Student: The target is a cysteine-rich CPCC domain-containing protein from Campylobacterales: MSLALCFNCGNVKFGALCECDKCGIASTGDMDLDILFSDWHFSEDVLSKFGNVIVQIQQNTNDKNLAFWTFLKFISNEYPKILSIDVDERLVNEVEQILAELQIERFEIA

The starting design is an 84-residue minibinder: NRLKRRFKALRIIIMMTLMIVNKFKKKNLKITEDQLKKIRERMYEIVYRYAEEEDDEEISEEELKYYYKQIDRFLERGYKYVNQ

Backbone model:
């Protein structure tokens, strides 16, 4: 039995692919995403911190898509080492090239 | 581990989608269907390249379909978020 983050209520639930034992909502429907935010990759303490972020975001919105993207933005900015998601210069350049092909103005040189 | 390539690719998909979505939201722009098609095609190419570099083993047809599926799912969610 594994521990995983419930994206609906922030509970650290039993079983990544199972219904949340607190809110009853099933998985995100993407097995690898559910497993990514589980004790396969993060400690229970880190999962709890992620859950607290979800709860905090939900105090400000009922929109699940907004909550999901706000969570990802927050985690990527505040806990990059924990996620092992560091945006390297190469990946930024790839994205900026896509935006340029769409005629979206390139962003600042930081 | 044998899943390391897939999870790295998933993280790349998440970060690319997040950066693109944030750009459109910051500029108050909606994503057109033509733009979405171009973004998807470019992400297919880039994610494949990163996955290819991660491990010397060939990327199977099944693994490639998995990457395309994840790109489509994250882009669909990003599209809805930006365009709502």
């Amino acid at each position: 039995m594994s521990l995983a983050l419930c994206f609906n209520c922030g509970n650290v639930k039993f079983g990544a692919l199972c219904e949340c034992d607190k809110c009853g909502i099933a998985s995100t429907g993407d097995m690898d995403l559910d497993i990514l935010f589980s004790d396969w990759h993060f400690s229970e303490d880190v999962l709890s911190k992620f859950g607290n972020v979800i709860v905090q975001i939900q105090q400000n919105t009922n929109d699940k898509n907004l909550a999901f993207w706000t969570f990802l933005k927050f985690i990527s900015n505040e806990y990059p080492k924990i996620l092992s998601i560091d945006v390297d210069e190469r990946l930024v350049n790839e994205v900026e090239q896509i935006l340029a092909e769409l005629q979206i103005e390139r962003f600042e040189i930081a | 581990n044998r899943l390391k390539r897939r999870f790295k690719a998933l993280r790349i998909i998440i970060m690319m989608t997040l950066m693109i979505v944030n750009k459109f939201k910051k500029k108050n722009l909606k994503i057109t269907e033509d733009q979405l098609k171009k973004i998807r095609e470019r992400m297919y190419e880039i994610v494949y390249r990163y996955a290819e570099e991660e491990d010397d083993e060939e990327i199977s047809e099944e693994e490639l379909k998995y990457y395309y599926k994840q790109i489509d799912r994250f882009l669909e969610r990003g599209y809805k978020y930006v365009n709502q």

Where do they meet?

Tutor: All structures and binding effects here come from prediction, with no laboratory measurement behind them. The binder's three helices cover a hydrophobic target surface that includes Leu36, Phe68, Trp69, Leu91, Val95 and Leu102, bordered by the charged Asp30, Asp32, Arg90, Glu94 and Glu101. Each step edits the current lead, the best binder so far, and is judged against it.

Student: What happens with M19W+N22F+L29A+R42K?

Tutor: Binder Met19 rests on target Leu91, Val92 and Val95, and Asn22 on target Lys73. Leu29 grazes target Ile104, while Arg42 meets target Ile98 and pairs with Glu101. Predicted affinity decreases, and no reliable pose emerges. The larger rings may crowd the interface, but the four edits cannot be separated.

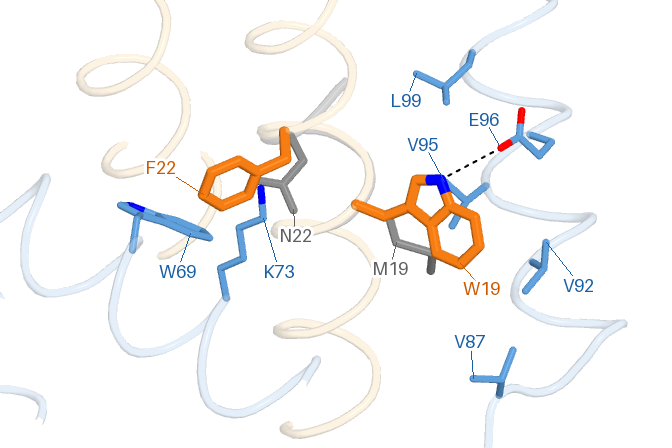
M19W+N22F near target Lys73, Val92 and Val95, with old side chains gray, new ones orange and target residues blue. Each close-up shows one of several predicted models, with close polar atoms joined by dashes; the text follows the consensus of the predictions, so the two can differ.

Student: And K23Q?

Tutor: Binder Lys23 lies against target Leu99 and Ile104. Predicted affinity holds about steady, so the edit is not kept. Glutamine retains only Leu99, suggesting that the lysine's charge and reach are dispensable.

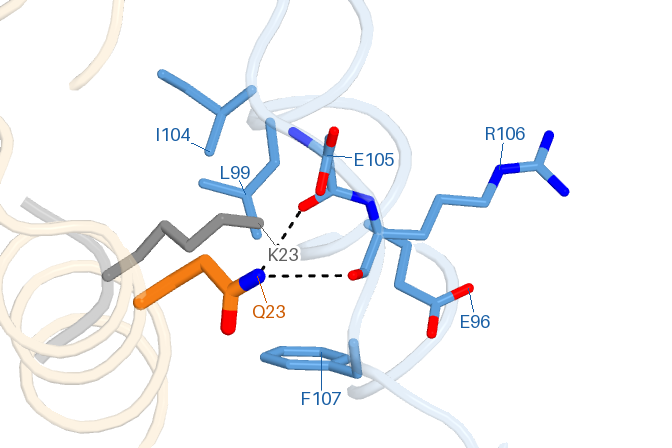
K23Q beside target Leu99 and Ile104.

Student: What about R77Q, in the third helix?

Tutor: Binder Arg77 leans on target Phe68 and Trp69. The modelled interface is about as good as before. Glutamine keeps Trp69, and a new contact between binder Leu3 and target Trp40 may offset losing Phe68.

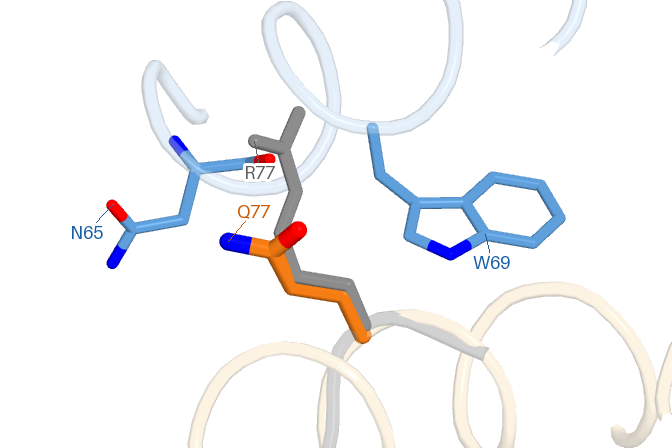
R77Q near target Asn65 and Trp69, with the old binder overlaid on the new pose.

Student: How does I39Y fare?

Tutor: Ile39, in the binder's second helix, touches target Leu102. The variant is expected to be a weaker binder and cannot be placed with confidence. Tyrosine may be too bulky for this spot.

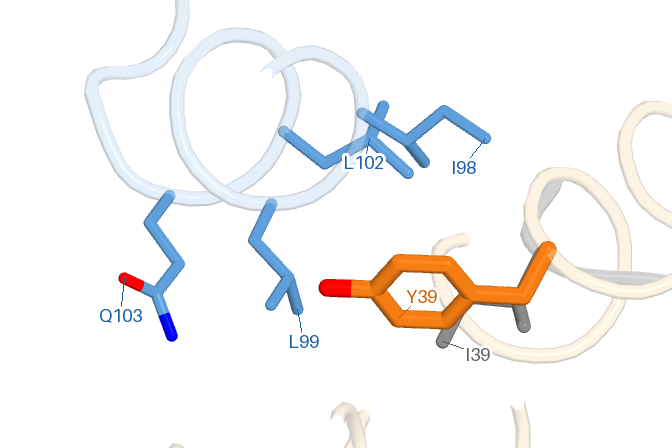
I39Y near target Ile98, Leu99 and Leu102.

Student: What does K4I do?

Tutor: Binder Lys4 has no lasting contact with the target. The result is a predicted loss. Isoleucine makes none either, and although binder Arg73 leaves target Asp30, the contacts offer no clear explanation.

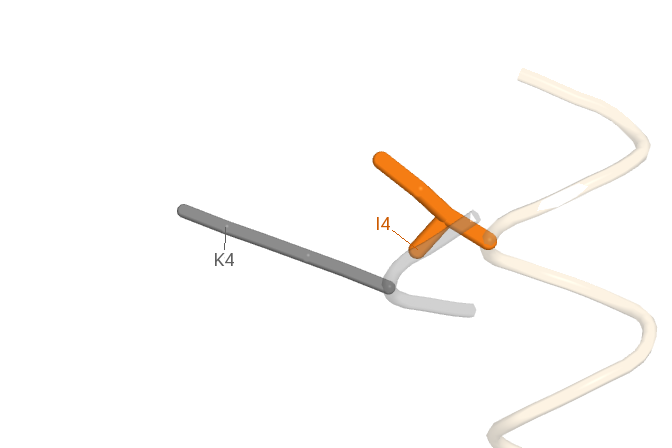
K4I, with no target residue near enough to draw.

Student: And Q35L?

Tutor: Binder Gln35 sits against target Leu102. The modelled interface deteriorates. Leucine keeps that contact and binder Arg11 gains target Leu83, but binder Met15 and Lys23 lose target Val87 and Ile104, respectively. The first helix may settle less favorably.

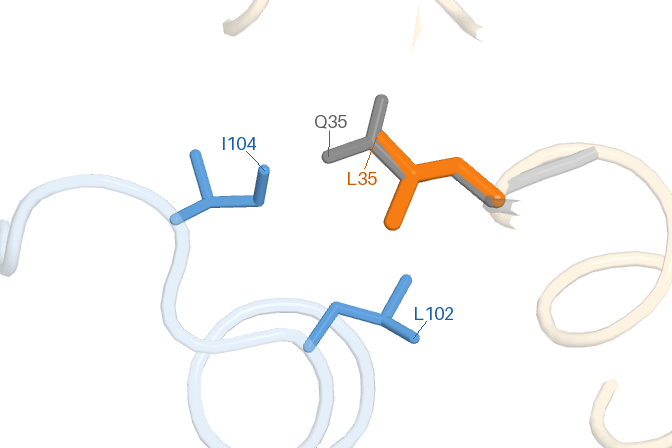
Q35L beside target Leu102 and Ile104.

Student: What comes of N1R+M19R+K23R+R77I?

Tutor: Binder Asn1 has no steady partner, Met19 covers the target's Leu91 patch, Lys23 its Leu99 and Ile104, and Arg77 its Phe68 and Trp69. Predicted affinity is essentially unchanged. Arg23 adds a salt bridge to target Glu96, while Arg19 keeps only target Val95 and Ile77 only target Trp69. Gains and losses may cancel.

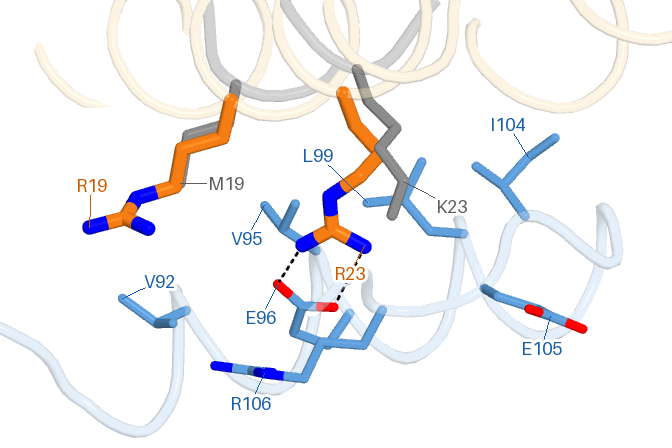
K23R+M19R near target Val95, Glu96 and Leu99.

Student: What about I46V?

Tutor: Binder Ile46 touches target Glu94 and Ile98. There is no clear predicted gain or loss. The shorter valine reaches only Glu94, so this contact with Ile98 seems to matter little.

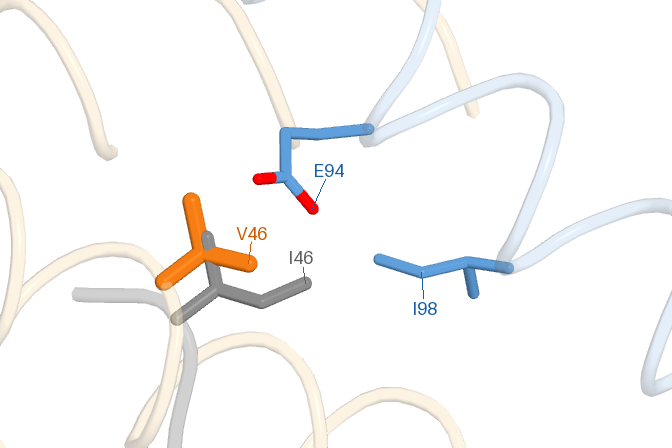
I46V beside target Glu94 and Ile98.

Student: And L10F?

Tutor: Binder Leu10 meets target Asp32 and Leu36. Expected binding stays about level. The ring adds target Leu33, but binder Phe7 loses target Asp32, so the extra bulk may simply redistribute the packing.

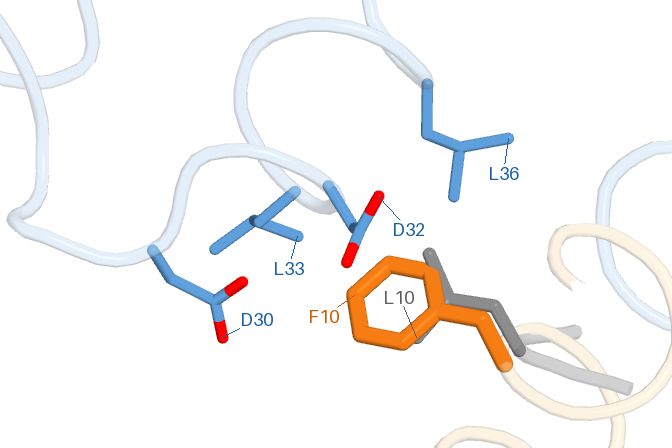
L10F near target Asp32, Leu33 and Leu36.

Student: How does I39K turn out?

Tutor: It replaces the same isoleucine that faces target Leu102. Predicted affinity decreases sharply, with no dependable pose. Burying a charge among hydrophobic groups is probably costly. Together with the tyrosine result, this suggests a need for a compact, nonpolar side chain.

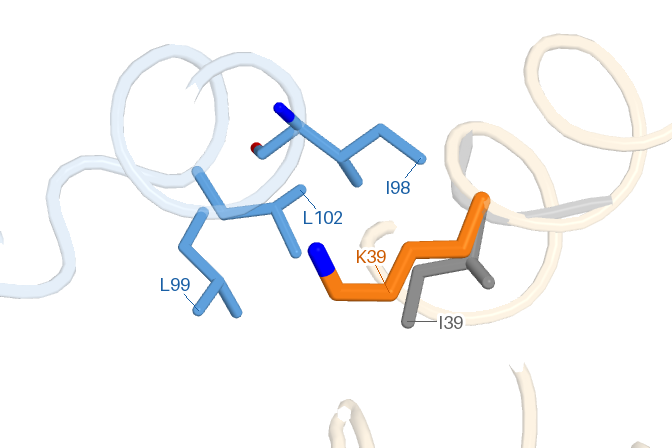
I39K overlaid on the earlier design's pose, near target Ile98, Leu99 and Leu102.

Student: What does G78A do?

Tutor: Binder Gly78 only brushes target Trp69. The step is neutral for predicted binding. Alanine's methyl group reaches the ring, apparently adding too little to matter alone.

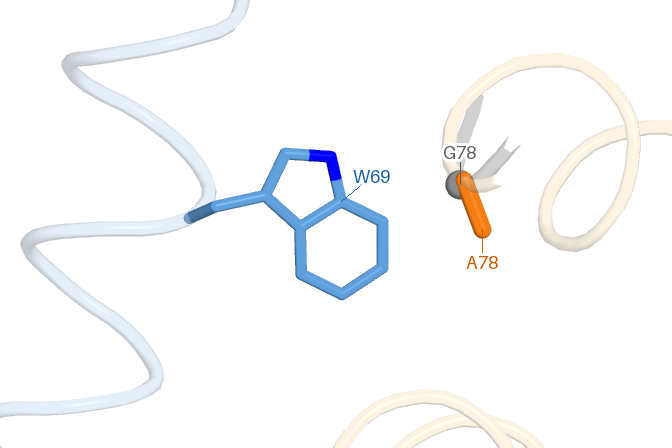
G78A beside target Trp69.

Student: And K23E?

Tutor: This reverses the charge of the lysine lying on target Leu99 and Ile104. Predicted affinity hardly moves, and the starting design remains the current lead. Like glutamine, glutamate keeps Leu99, again suggesting that charge matters little here.

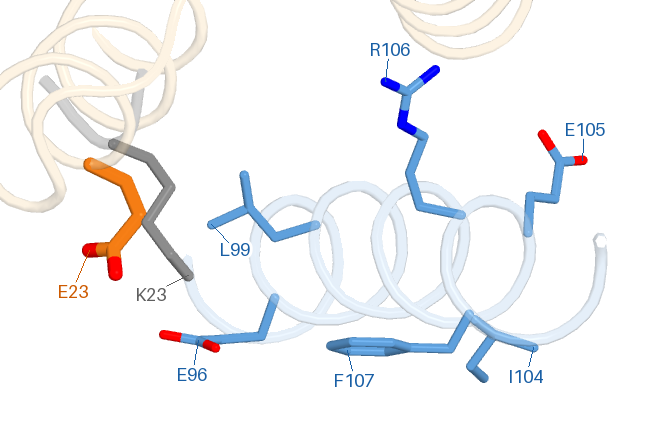
K23E near target Glu96, Leu99 and Ile104.

Student: What happens with K23Y+Y50R+R73K+G78A?

Tutor: Binder Lys23 and Gly78 start as just described. Tyr50 lies on target Arg90 and Leu91, hydrogen-bonding to the latter's backbone, and Arg73 touches target Asp30. The predicted gain is large, and this becomes the current lead.

Binder Arg50 forms salt bridges with target Asp88 and Glu94 and keeps Leu91, though it sits near the like-charged Arg90. Lys73 pairs with target Asp30, Tyr23 keeps target Leu99 and hydrogen-bonds to Gln103, and Ala78 meets target Trp69. Better pairing with the acidic rim is a plausible reason, but no single edit can take the credit.

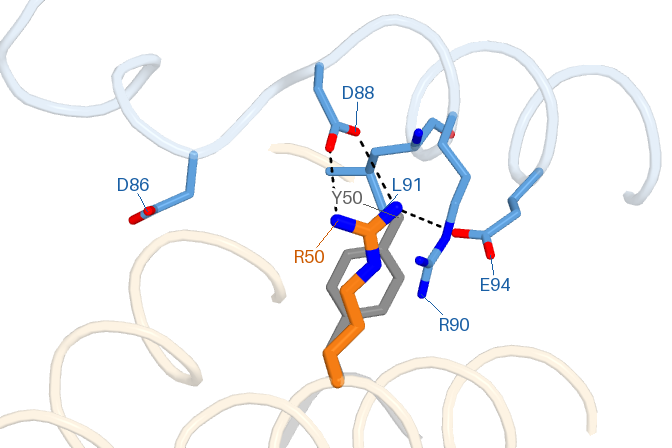
Y50R among target Asp88, Arg90, Leu91 and Glu94.

Student: What does R77N do to that design?

Tutor: Here binder Arg77 rests on target Phe68. The modelled interface deteriorates. Asparagine trades Phe68 for target Trp69 and a hydrogen bond to Asn65, while binder Ile12 loses target Asp86. Glutamine gives up Phe68 harmlessly in the starting design, so asparagine's shorter reach or poorer fit to a helix may be responsible.

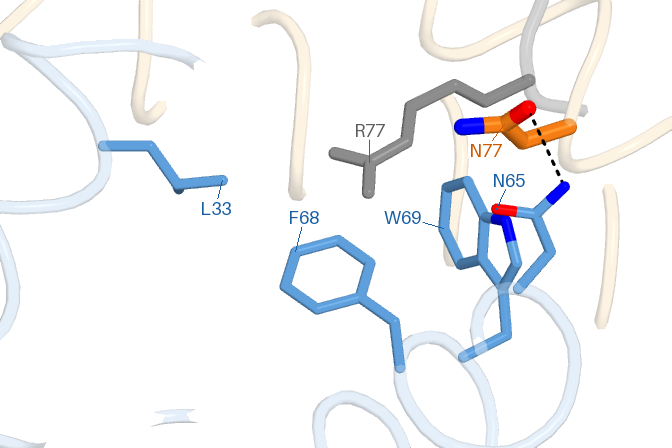
R77N near target Asn65, Phe68 and Trp69.

Student: And F7Y+R11L+L18D+R50W?

Tutor: Binder Phe7 contacts target Asp32, Ile35, Leu36 and His41, and Leu18 contacts target Leu72 and Lys73. Arg11 pairs with target Asp86, and Arg50 with target Asp88 and Glu94. This is expected to be a far weaker binder, and its placement is uncertain. Removing those salt bridges and putting a charge on a packing face could both contribute.

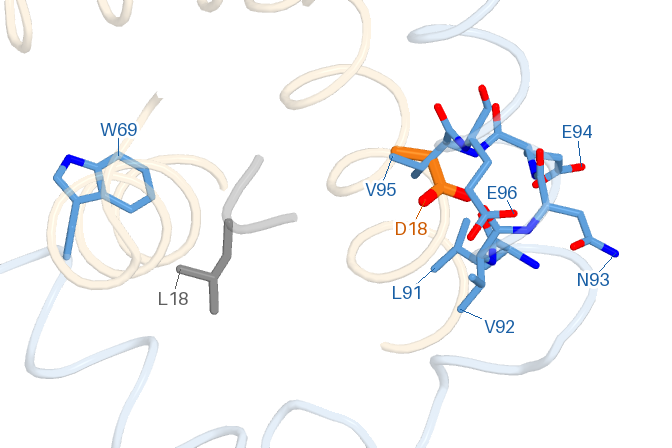
L18D overlaid on the earlier design's pose, with target Trp69, Leu91 and Val95.

Student: What about Q70L?

Tutor: Binder Gln70 scarcely reaches target Asp30. Predicted affinity increases, and the edit joins the current lead. Leucine now settles against Asp30. It cannot pair with the charge, so it may help by covering that residue's nonpolar atoms or by steadying the binder's third helix.

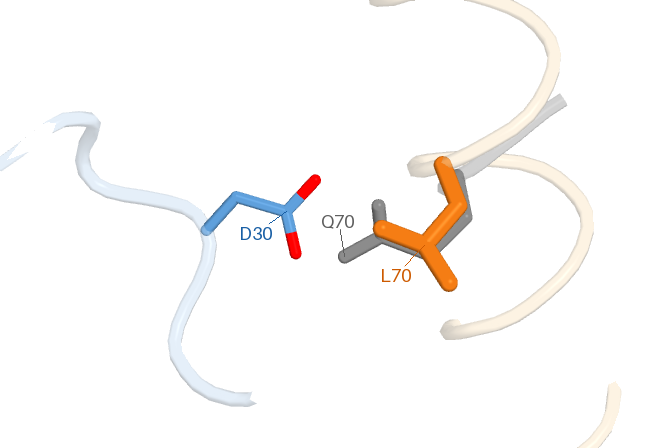
Q70L beside target Asp30.

Student: How does I20L+L29I+K73Q+R77M fare?

Tutor: Binder Ile20 grazes target Val95 and Leu99, and Leu29 touches target Arg106. Lys73 now only skims the target's Thr28 to Asp30 loop, while Arg77 covers target Phe68 and Trp69. The step brings a predicted loss. Leu20 engages its neighbors more fully and Gln73 still brushes Asp30, but Ile29 loses Arg106 and Met77 loses Trp69. Those losses may outweigh the added packing.

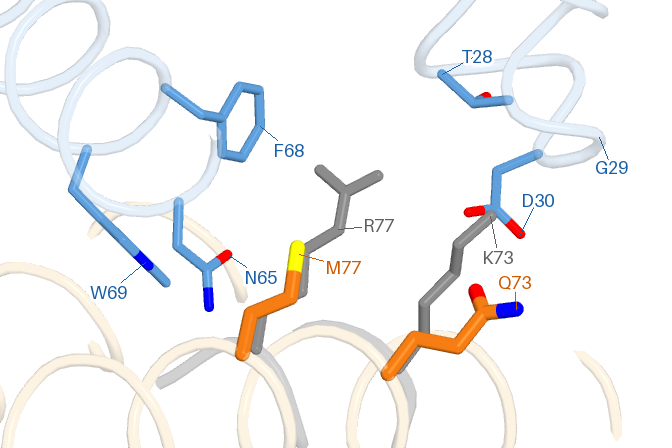
R77M+K73Q near target Asp30, Phe68 and Trp69.

Student: And R11K+L18F+Y23I+R77K?

Tutor: Binder Arg11 lies along target Leu83 and Ile85 and pairs with Asp86. Leu18 touches the target's Lys73, Tyr23 its Leu99, and Arg77 its Phe68 and Trp69. Predicted affinity decreases steeply, leaving no trustworthy pose. Lysine may not replace arginine's broad, flat tip, or phenylalanine may crowd the interface, but the cause is unresolved.

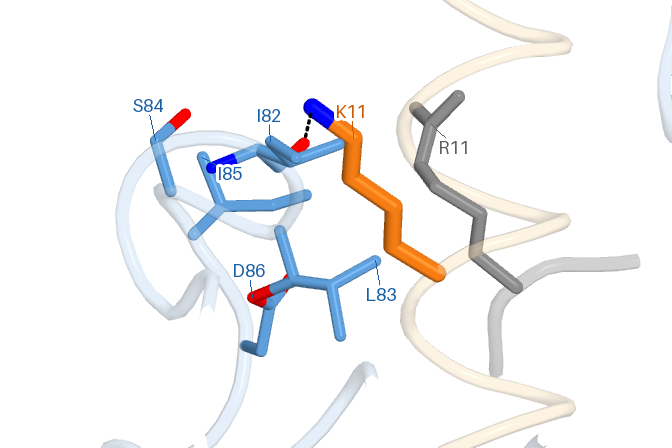
R11K near target Leu83, Ile85 and Asp86.

Student: Which design comes out best overall?

Tutor: The one carrying K23Y+Y50R+Q70L+R73K+G78A: NRLKRRFKALRIIIMMTLMIVNYFKKKNLKITEDQLKKIRERMYEIVYRRAEEEDDEEISEEELKYYYKLIDKFLERAYKYVNQ

It is expected to be a much stronger binder than the start, and its interface is modelled with confidence.

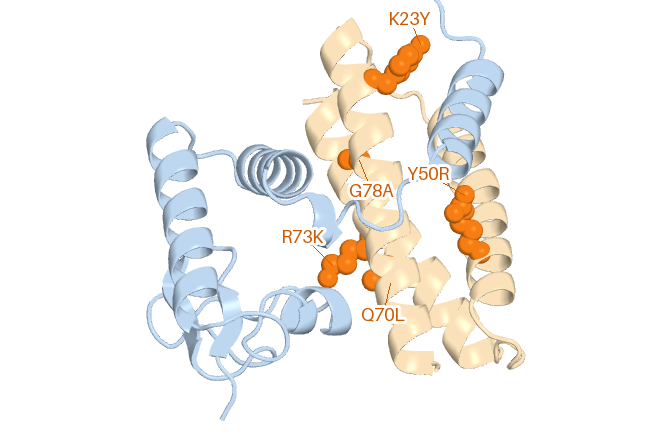
The final complex, with the target pale blue, the binder pale orange and side chains that differ from the start as orange spheres.

Student: So what does this target want from a binder?

Tutor: The predictions favor a hydrophobic center. Binder Phe7 and Leu10 cover target Leu36, Met16 and Met19 cover target Leu91 and Val95, and Ile39 meets target Leu102. Binder Phe74, Arg77, Ala78 and Tyr81 gather around target Phe68 and Trp69. Single edits most directly support a compact nonpolar residue at binder position 39, leucine at 70, and a side chain longer than asparagine at 77.

Around that center they favor complementary charges: binder Arg6 with target Asp32, Arg11 with Asp86, Arg42 with Glu101, and Arg50 with Asp88 and Glu94, though no step isolates these pairs. Binder position 23 tolerates varied chemistry.

They disfavor lysine or tyrosine at 39, and combinations that replace Arg11 and Leu18 together. They also argue against adding hydrophobic residues indiscriminately, since isoleucine at 4 and leucine at 35 each lower predicted affinity.